# Mutating a minibinder against a Brevibacillus PepSY domain-containing protein

The target is a PepSY domain-containing protein from Brevibacillus.

Target sequence: MNRPVYLEIDDDIPADVLKTVRISQEVARKLALGVQPGTIREMELETGRGTLYYKFEIKTTNRKVDVYVDAMTGEAWRENDPERMKQKVKISLEEAKKIALNQVKGTIVKAKLDEDDGQYLYEVEMRTDQWREVEFEISATTGDVLDVDWDD

Starting binder: GKRRRRLVLGFGTPEDMLEAFELALEVLEKLEAKAKEAKEKGDKEAYERARLLAAYLKEQAEVAAKHNPLNEEAERVYREAIERFEKFLQ

The predicted pose of the binder on its target:
Amino acid sequence: MNRPVYLEIDDDIPADVLKTVRISQEVARKLALGVQPGTIREMELETGRGTLYYKFEIKTTNRKVDVYVDAMTGEAWRENDPERMKQKVKISLEEAKKIALNQVKGTIVKAKLDEDDGQYLYEVEMRTDQWREVEFEISATTGDVLDVDWDD
Amino acid sequence: GKRRRRLVLGFGTPEDMLEAFELALEVLEKLEAKAKEAKEKGDKEAYERARLLAAYLKEQAEVAAKHNPLNEEAERVYREAIERFEKFLQ
């Protein structure tokens, strides 16, 4: 039998995000072990970019594997899973650049695909015609602009 | 905001479940204190968060009790915990 582990819960999860929980810790644990058999060493309830998820650290024979479970939908996946990336990335790098250029006029300085807590996004850095710098985070799944960070 | 709360969600022996329910009561006591402080300060966000966390923890305890064996002592502490959560959440 597995020994119990502590569920760590961030104490600053916004209330409107916390309301979205639908999946119990027990169900999430079972889903995570279905994706990656092993011994759970840590489990957390966390938020990022408005998403509420469980994060499990699961020990296998020779390594530790992080597994995520969406607390609203029950979708479960391993971090750095190429098949999930293929399924979730719908927007190309060039489309992300166009979306950023539609927000402000300027020059693309850098653009890359990133994975942050199981979410795929493009980080697009621009320099505007007025010499200001801005960074966009754009969902690689939807094309939505998730964040705009001006660097003055 | 950087501190994490712990809840031991038992999936083992009845002794593990007893410890889990005792920790749930300890966490509830802290949430009660945070809710009182938030109310005194008019911090609506912190107040609602404390109550949502309590509701979440109550549900986790209920699920854990349903899926794990309880001895007489764990059952008693479980019932006390649920009663306390319900009083706080009413």

Nothing here has been measured in a laboratory: all structures and effects on binding are computed predictions.

Mutant 1. With arginine 4 to leucine and phenylalanine 11 to tyrosine, predicted binding goes up. In the binder's loop, Tyr11 keeps the old contact with target Arg29, adds one with Val5, and hydrogen-bonds to Gln25, plausibly through its new hydroxyl. On the binder's strand, Leu4 rests against target Asp11, giving up arginine's salt bridges to Asp10 and Glu44, and backbone hydrogen bonds to target Ile9 and Asp11 also disappear. Neither mutation can be credited alone, and both enter the working design.

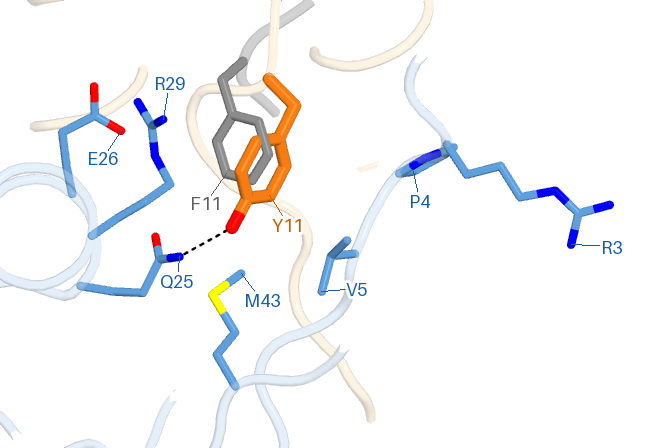
Phenylalanine 11 to tyrosine near target Val5, Gln25 and Arg29, with the old side chain gray, the new one orange and target residues blue. Here and below, any dashes link polar atoms that lie close in one sampled model; the text counts only contacts that most of the models share.

Mutant 2. The complex bearing glycine 1 to methionine and tyrosine 56 to alanine is likely far looser than with the working design. No reliable bound structure emerges. Binder Gly1 only grazes target Asp11, but Tyr56, on the second helix, lies against target Leu7, Ile9, Val21 and Leu45 and hydrogen-bonds to Tyr54. Alanine can neither cover that hydrophobic patch nor make the bond, so it is the likelier cause. Both mutations are dropped.

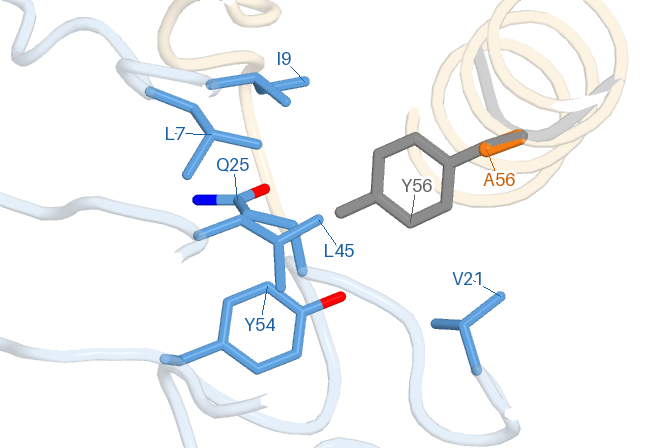
Tyrosine 56 to alanine, overlaid on the earlier pose, among target Leu7, Ile9, Val21, Leu45 and Tyr54.

Mutant 3. In silico, affinity with leucine 4 to phenylalanine and glutamate 19 to glutamine is on par with the working design. Binder Phe4 leaves target Asp11 and only brushes Glu8 and Ile9. On the binder's first helix, Gln19 loses glutamate's hydrogen bond to target Tyr6 and just reaches Pro4. Neither old contact appears essential, and the working design stays as it is.

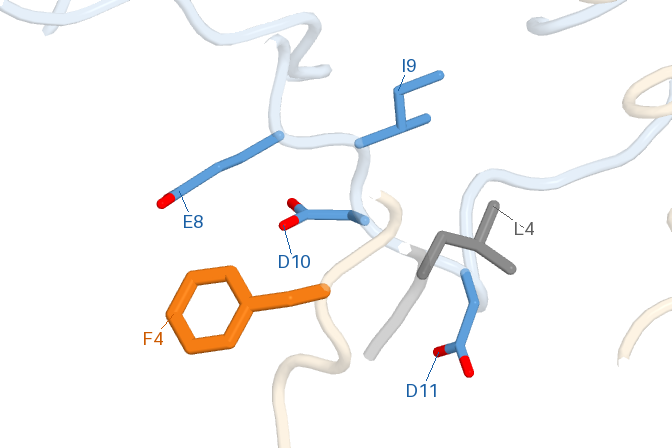
Leucine 4 to phenylalanine beside target Glu8, Ile9, Asp10 and Asp11.

Mutant 4. Changing valine 8 to methionine and leucine 9 to tyrosine sends predicted binding sharply down. In the binder's loop, Met8 touches target Pro4 and Tyr6 as valine does. Tyr9 trades leucine's contact with target Gln25 for Val5, Arg29, Ile40 and Met43, including a backbone bond to Val5. Meanwhile binder Tyr11 loses target Arg29, and the first helix lets go of target Tyr6. The larger residues may gain contacts at their neighbours' expense. Neither is kept.

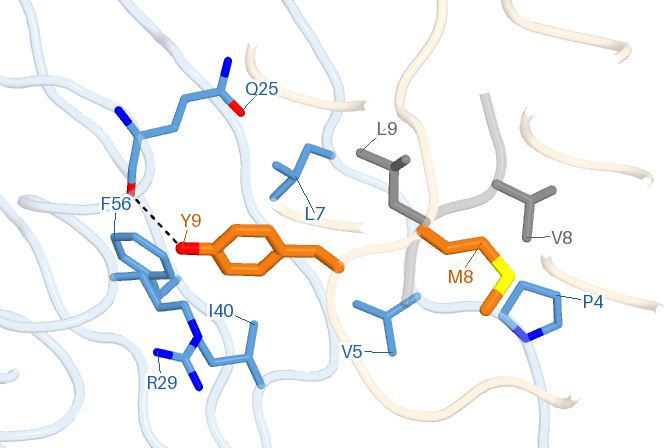
Leucine 9 to tyrosine and valine 8 to methionine near target Pro4, Val5, Arg29 and Ile40, with the old binder overlaid on the new pose.

Mutant 5. Leucine 7 to glutamine with glutamate 45 to asparagine likely makes a much looser complex. The binder's placement becomes uncertain. In the working design, binder Leu7 pairs its backbone with the target's own Leu7, while binder Glu45, on the second helix, hydrogen-bonds to the backbone of target Ala15. Glutamine could still pair through its backbone, whereas the shorter, neutral asparagine may miss Ala15. The pair is discarded.

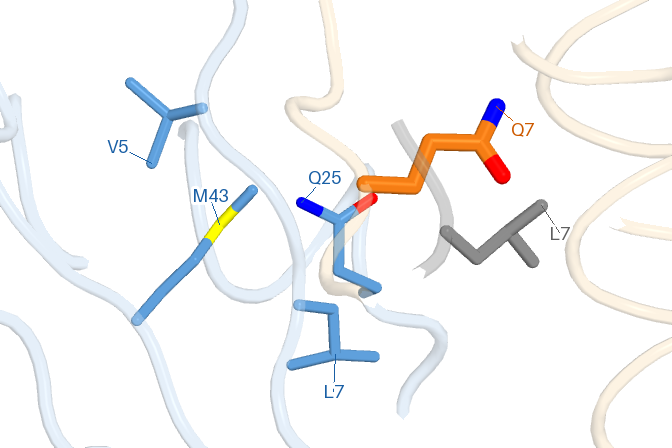
Leucine 7 to glutamine, overlaid on the earlier pose, near target Val5, Leu7, Gln25 and Met43.

Mutant 6. The computed affinity of the tyrosine 11 to tryptophan, glutamate 45 to isoleucine mutant falls far below that of the working design. There is no dependable structure to inspect. Tryptophan lacks the hydroxyl that binder Tyr11 can offer target Gln25, and isoleucine's side chain cannot hydrogen-bond to target Ala15. Either loss could matter, and both mutations are set aside.

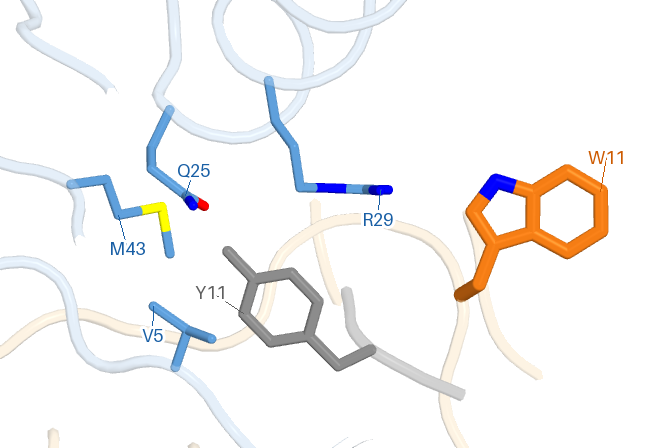
Tyrosine 11 to tryptophan, overlaid on the earlier pose, near target Val5, Gln25 and Arg29.

Mutant 7. With glycine 1 to phenylalanine and glutamate 45 to glutamine, modelled binding drops steeply. The binder finds no convincing position. Glutamine has the reach of binder Glu45 without its charge. Target Ala15 lies near the start of a helix, where exposed backbone NH groups suit a carboxylate, so the charge may matter, although the bulky new binder terminus could also interfere. Neither mutation is retained.

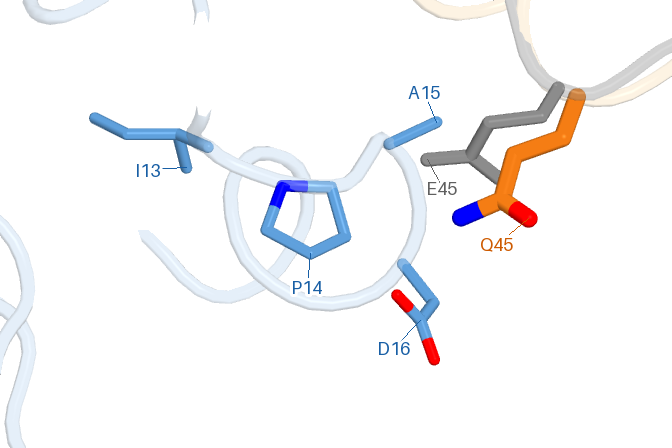
Glutamate 45 to glutamine beside target Pro14, Ala15 and Asp16.

Mutant 8. The complex with leucine 53 to isoleucine and tyrosine 56 to tryptophan is expected to be much looser. Its geometry cannot be modelled with confidence. Binder Leu53 normally sits against target Leu18, near the patch that binder Tyr56 covers. Both replacements remain hydrophobic, but isoleucine branches closer to the backbone, and tryptophan is wider and has no hydroxyl for target Tyr54. Shape probably counts here as well as hydrophobicity. The working design is unchanged.

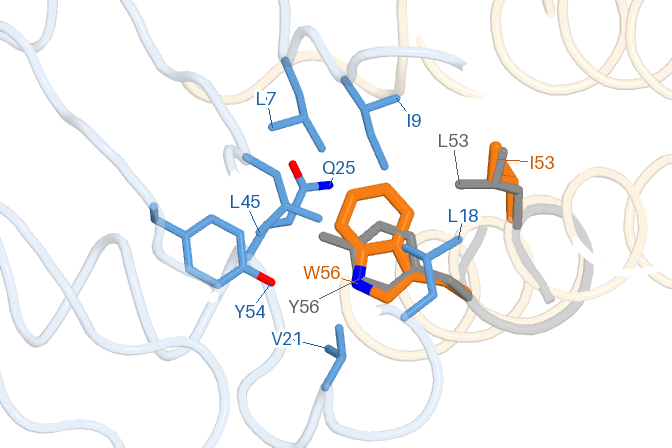
Tyrosine 56 to tryptophan and leucine 53 to isoleucine near target Leu7, Ile9, Leu18, Val21 and Tyr54.

Mutant 9. In silico, glutamine 60 to glycine with valine 63 to tyrosine lowers affinity greatly. Both sit on the binder's second helix. Gly60 gives up glutamine's packing against target Ser24 and its hydrogen bond to the Gln25 backbone, and glycine also tends to destabilize helices. Binder Tyr63 keeps target Glu26 and adds a hydrogen bond to Arg29, but binder Tyr11 loses its own hold on that arginine. The new bond apparently cannot repay the losses, and the pair is dropped.

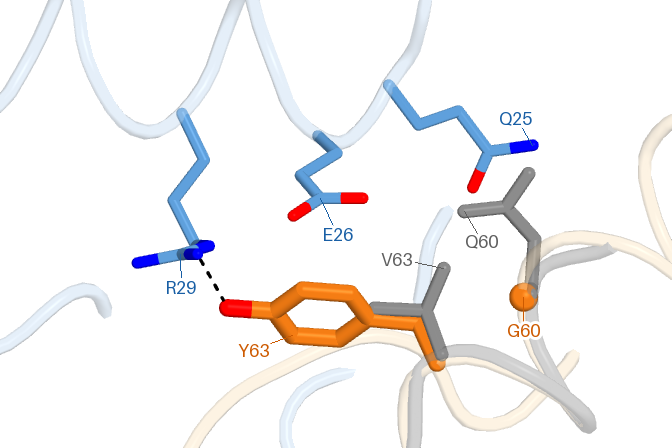
Valine 63 to tyrosine and glutamine 60 to glycine near target Gln25, Glu26 and Arg29, with the old binder overlaid on the new pose.

Mutant 10. Given glycine 1 to tyrosine and arginine 49 to isoleucine, predicted binding goes far down. No trustworthy arrangement results. From the second helix, binder Arg49 hydrogen-bonds to the backbone of target Asp11 and lies along Asp12 and Ile13. A long, positive side chain suits this acidic loop, and isoleucine offers neither the reach nor the bond. The terminal mutation may contribute too, and neither is carried forward.

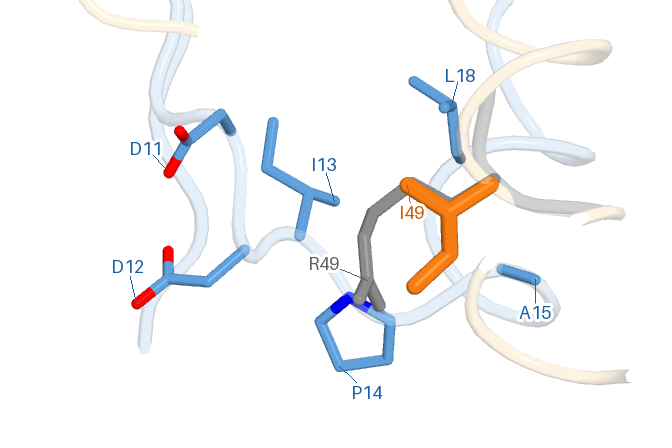
Arginine 49 to isoleucine, overlaid on the earlier pose, beside target Asp11, Asp12 and Ile13.

Mutant 11. The binder bearing leucine 4 to isoleucine and glutamate 45 to tyrosine likely forms a far looser complex. Binder Tyr45 still hydrogen-bonds to the backbone of target Ala15 and packs against that residue, while binder Ile4 scarcely reaches target Asp11. The binder shifts, pulling its Arg6, Glu48 and Arg49 off target Tyr6, Ala15 and Ile13, respectively. Preserving the hydrogen bond is seemingly not enough when the surrounding fit changes. Both mutations are discarded.

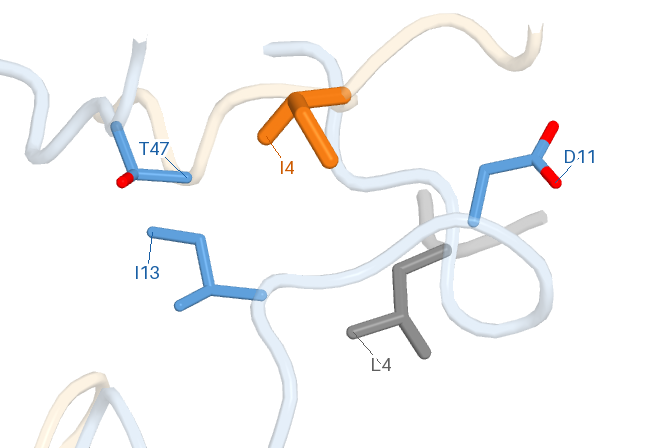
Leucine 4 to isoleucine near target Asp11, Ile13 and Thr47, with the old binder overlaid on the new pose.

Mutant 12. Computed affinity with tyrosine 11 to tryptophan and valine 63 to aspartate roughly matches the working design. Binder Trp11 stays against target Val5 and Arg29 without the bond to Gln25, and binder Asp63 makes only faint contact with target Ser24 and Glu26. Since tryptophan is tolerated here, the mutation at binder position 45 becomes the stronger suspect in mutant 6. With no gain, the working design stands.

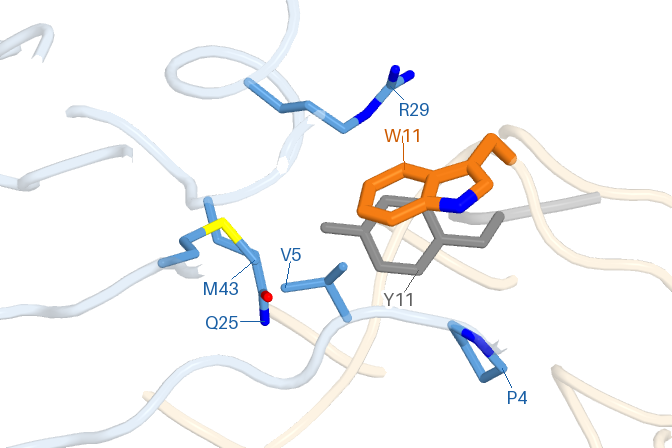
Tyrosine 11 to tryptophan among target Val5, Gln25, Arg29 and Met43.

Mutant 13. When leucine 4 to phenylalanine is paired with leucine 53 to phenylalanine, modelled binding falls a long way. The binder has no well-defined seat on the target. Binder Phe4 is tolerated in mutant 3, which points toward position 53, where a rigid ring may not fit against target Leu18 as leucine does. Neither mutation is adopted.

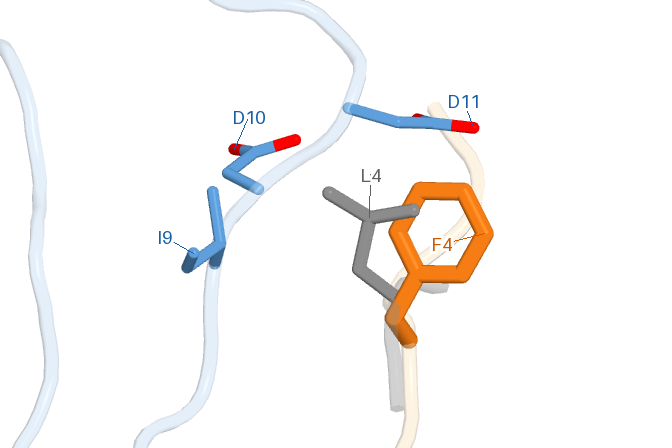
Leucine 4 to phenylalanine beside target Ile9, Asp10 and Asp11.

Mutant 14. Arginine 3 to glycine together with tyrosine 56 to glutamate is predicted to loosen the complex severely. No credible structure is obtained. Binder Arg3 only skims target Ile9 and Asp11, though glycine could make its strand floppier. The likelier problem is binder Glu56, which would put a charge against the target's hydrophobic Leu7, Ile9, Val21 and Leu45. The pair is left behind.

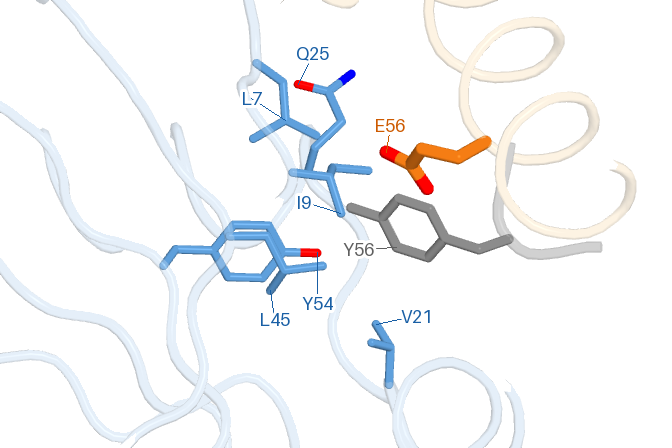
Tyrosine 56 to glutamate among target Leu7, Ile9, Val21, Leu45 and Tyr54.

Mutant 15. In silico, the tyrosine 11 to histidine, glutamate 45 to aspartate mutant has far lower affinity than the working design. How it would dock is unclear. Histidine offers less surface to target Val5 and Arg29. Aspartate keeps the charge of binder Glu45 but is one carbon shorter, so reaching target Ala15 may require glutamate's length as well. Neither mutation is kept.

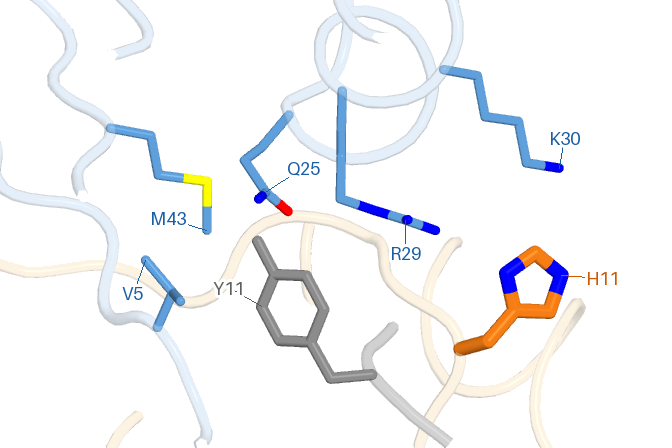
Tyrosine 11 to histidine, overlaid on the earlier pose, near target Val5, Gln25 and Arg29.

Mutant 16. With arginine 49 to leucine and tyrosine 56 to glutamine, expected binding declines drastically. The binder settles into no reliable orientation. Leucine cannot supply arginine's hydrogen bond to target Asp11, and glutamine replaces the ring on the target's hydrophobic patch with a flexible polar group. Either mismatch might suffice, and both mutations are dropped.

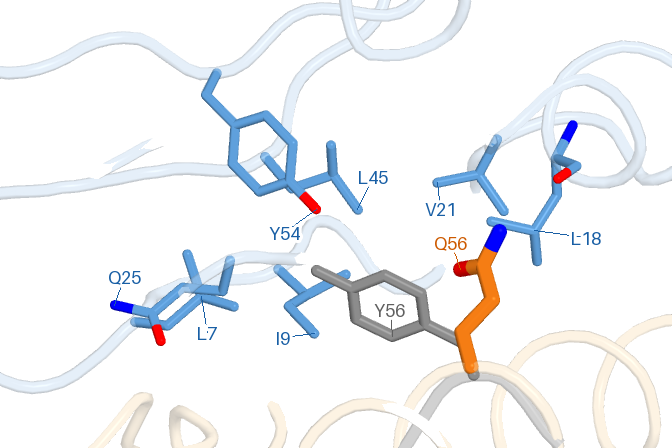
Tyrosine 56 to glutamine, overlaid on the earlier pose, among target Leu7, Ile9, Val21, Leu45 and Tyr54.

Mutant 17. The complex carrying lysine 2 to tyrosine and leucine 7 to methionine is likely much looser. Binder Tyr2 packs against target Asp11, where lysine only grazes Asp10. The binder shifts, and its Met7 pairs with the backbone of target Val5 instead of Leu7. Despite other new contacts, binder Leu4, Val8 and Tyr11 lose target Asp11, Tyr6 and Arg29, respectively. This realignment of the strand appears to cost more than it brings, and the working design remains.

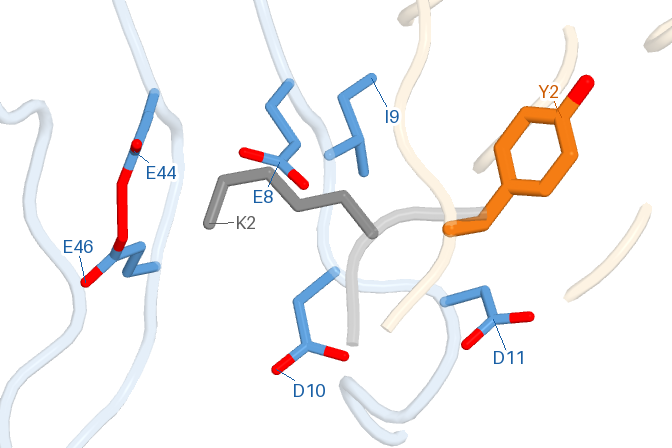
Lysine 2 to tyrosine near target Asp10, Asp11, Glu44 and Glu46.

Mutant 18. Computed affinity with arginine 6 to phenylalanine and leucine 7 to proline improves over the working design. Binder Phe6 exchanges arginine's packing on target Tyr6 and Leu7 for hydrophobic Ile9, and takes over the backbone pairing with target Leu7. Binder Pro7 hydrogen-bonds through its backbone to target Gln25, and binder Val8 now pairs with target Val5. Binder Glu19 and Arg49 lose target Tyr6 and Ile13, respectively. Proline has no backbone NH to donate, so it may favor this new strand alignment while phenylalanine secures it. Their effects cannot be separated, and both are kept.

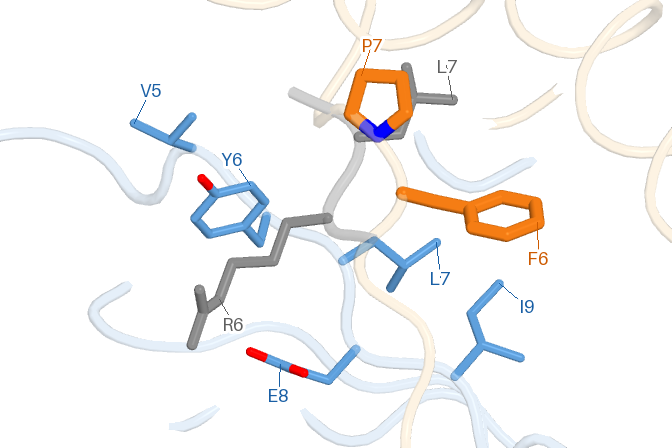
Arginine 6 to phenylalanine and leucine 7 to proline along target Val5, Tyr6, Leu7, Glu8 and Ile9.

The best design overall is mutant 18, which carries arginine 4 to leucine, arginine 6 to phenylalanine, leucine 7 to proline and phenylalanine 11 to tyrosine. It is predicted to bind far better than the starting binder, with a confidently modelled interface.

Final binder: GKRLRFPVLGYGTPEDMLEAFELALEVLEKLEAKAKEAKEKGDKEAYERARLLAAYLKEQAEVAAKHNPLNEEAERVYREAIERFEKFLQ

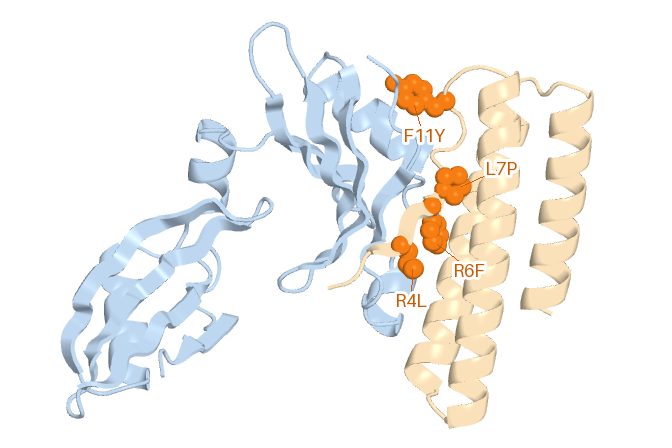
The whole final complex, with the target pale blue, the binder pale orange and side chains that differ from the start as orange spheres.

The predictions favor a binder that pairs a strand with the target's edge from Val5 to Asp11. Binder Phe6 and Pro7 suit this pairing together, with the ring on target Ile9. In the final model, binder Arg3 forms salt bridges with target Asp10, Glu44 and Glu46, and binder Arg5 with target Glu8. Position 11 takes a large aromatic residue, tyrosine or tryptophan, against target Arg29, while positions 4, 19 and 63 allow some variation.

On the binder's second helix, the predictions favor Tyr56 on the hydrophobic patch of target Leu7, Val21 and Leu45, hydrogen-bonded to Tyr54. They also favor Glu45 at the backbone of target Ala15, Arg49 at the acidic loop around Asp11, Leu53 against Leu18, and Gln60 at the Gln25 backbone. Every mutant altering one of these binder positions fares far worse, although each carries a second mutation. The changes to avoid are therefore those that disturb the length, shape or polarity of these side chains, along with bulky additions that gain contacts by displacing their neighbours.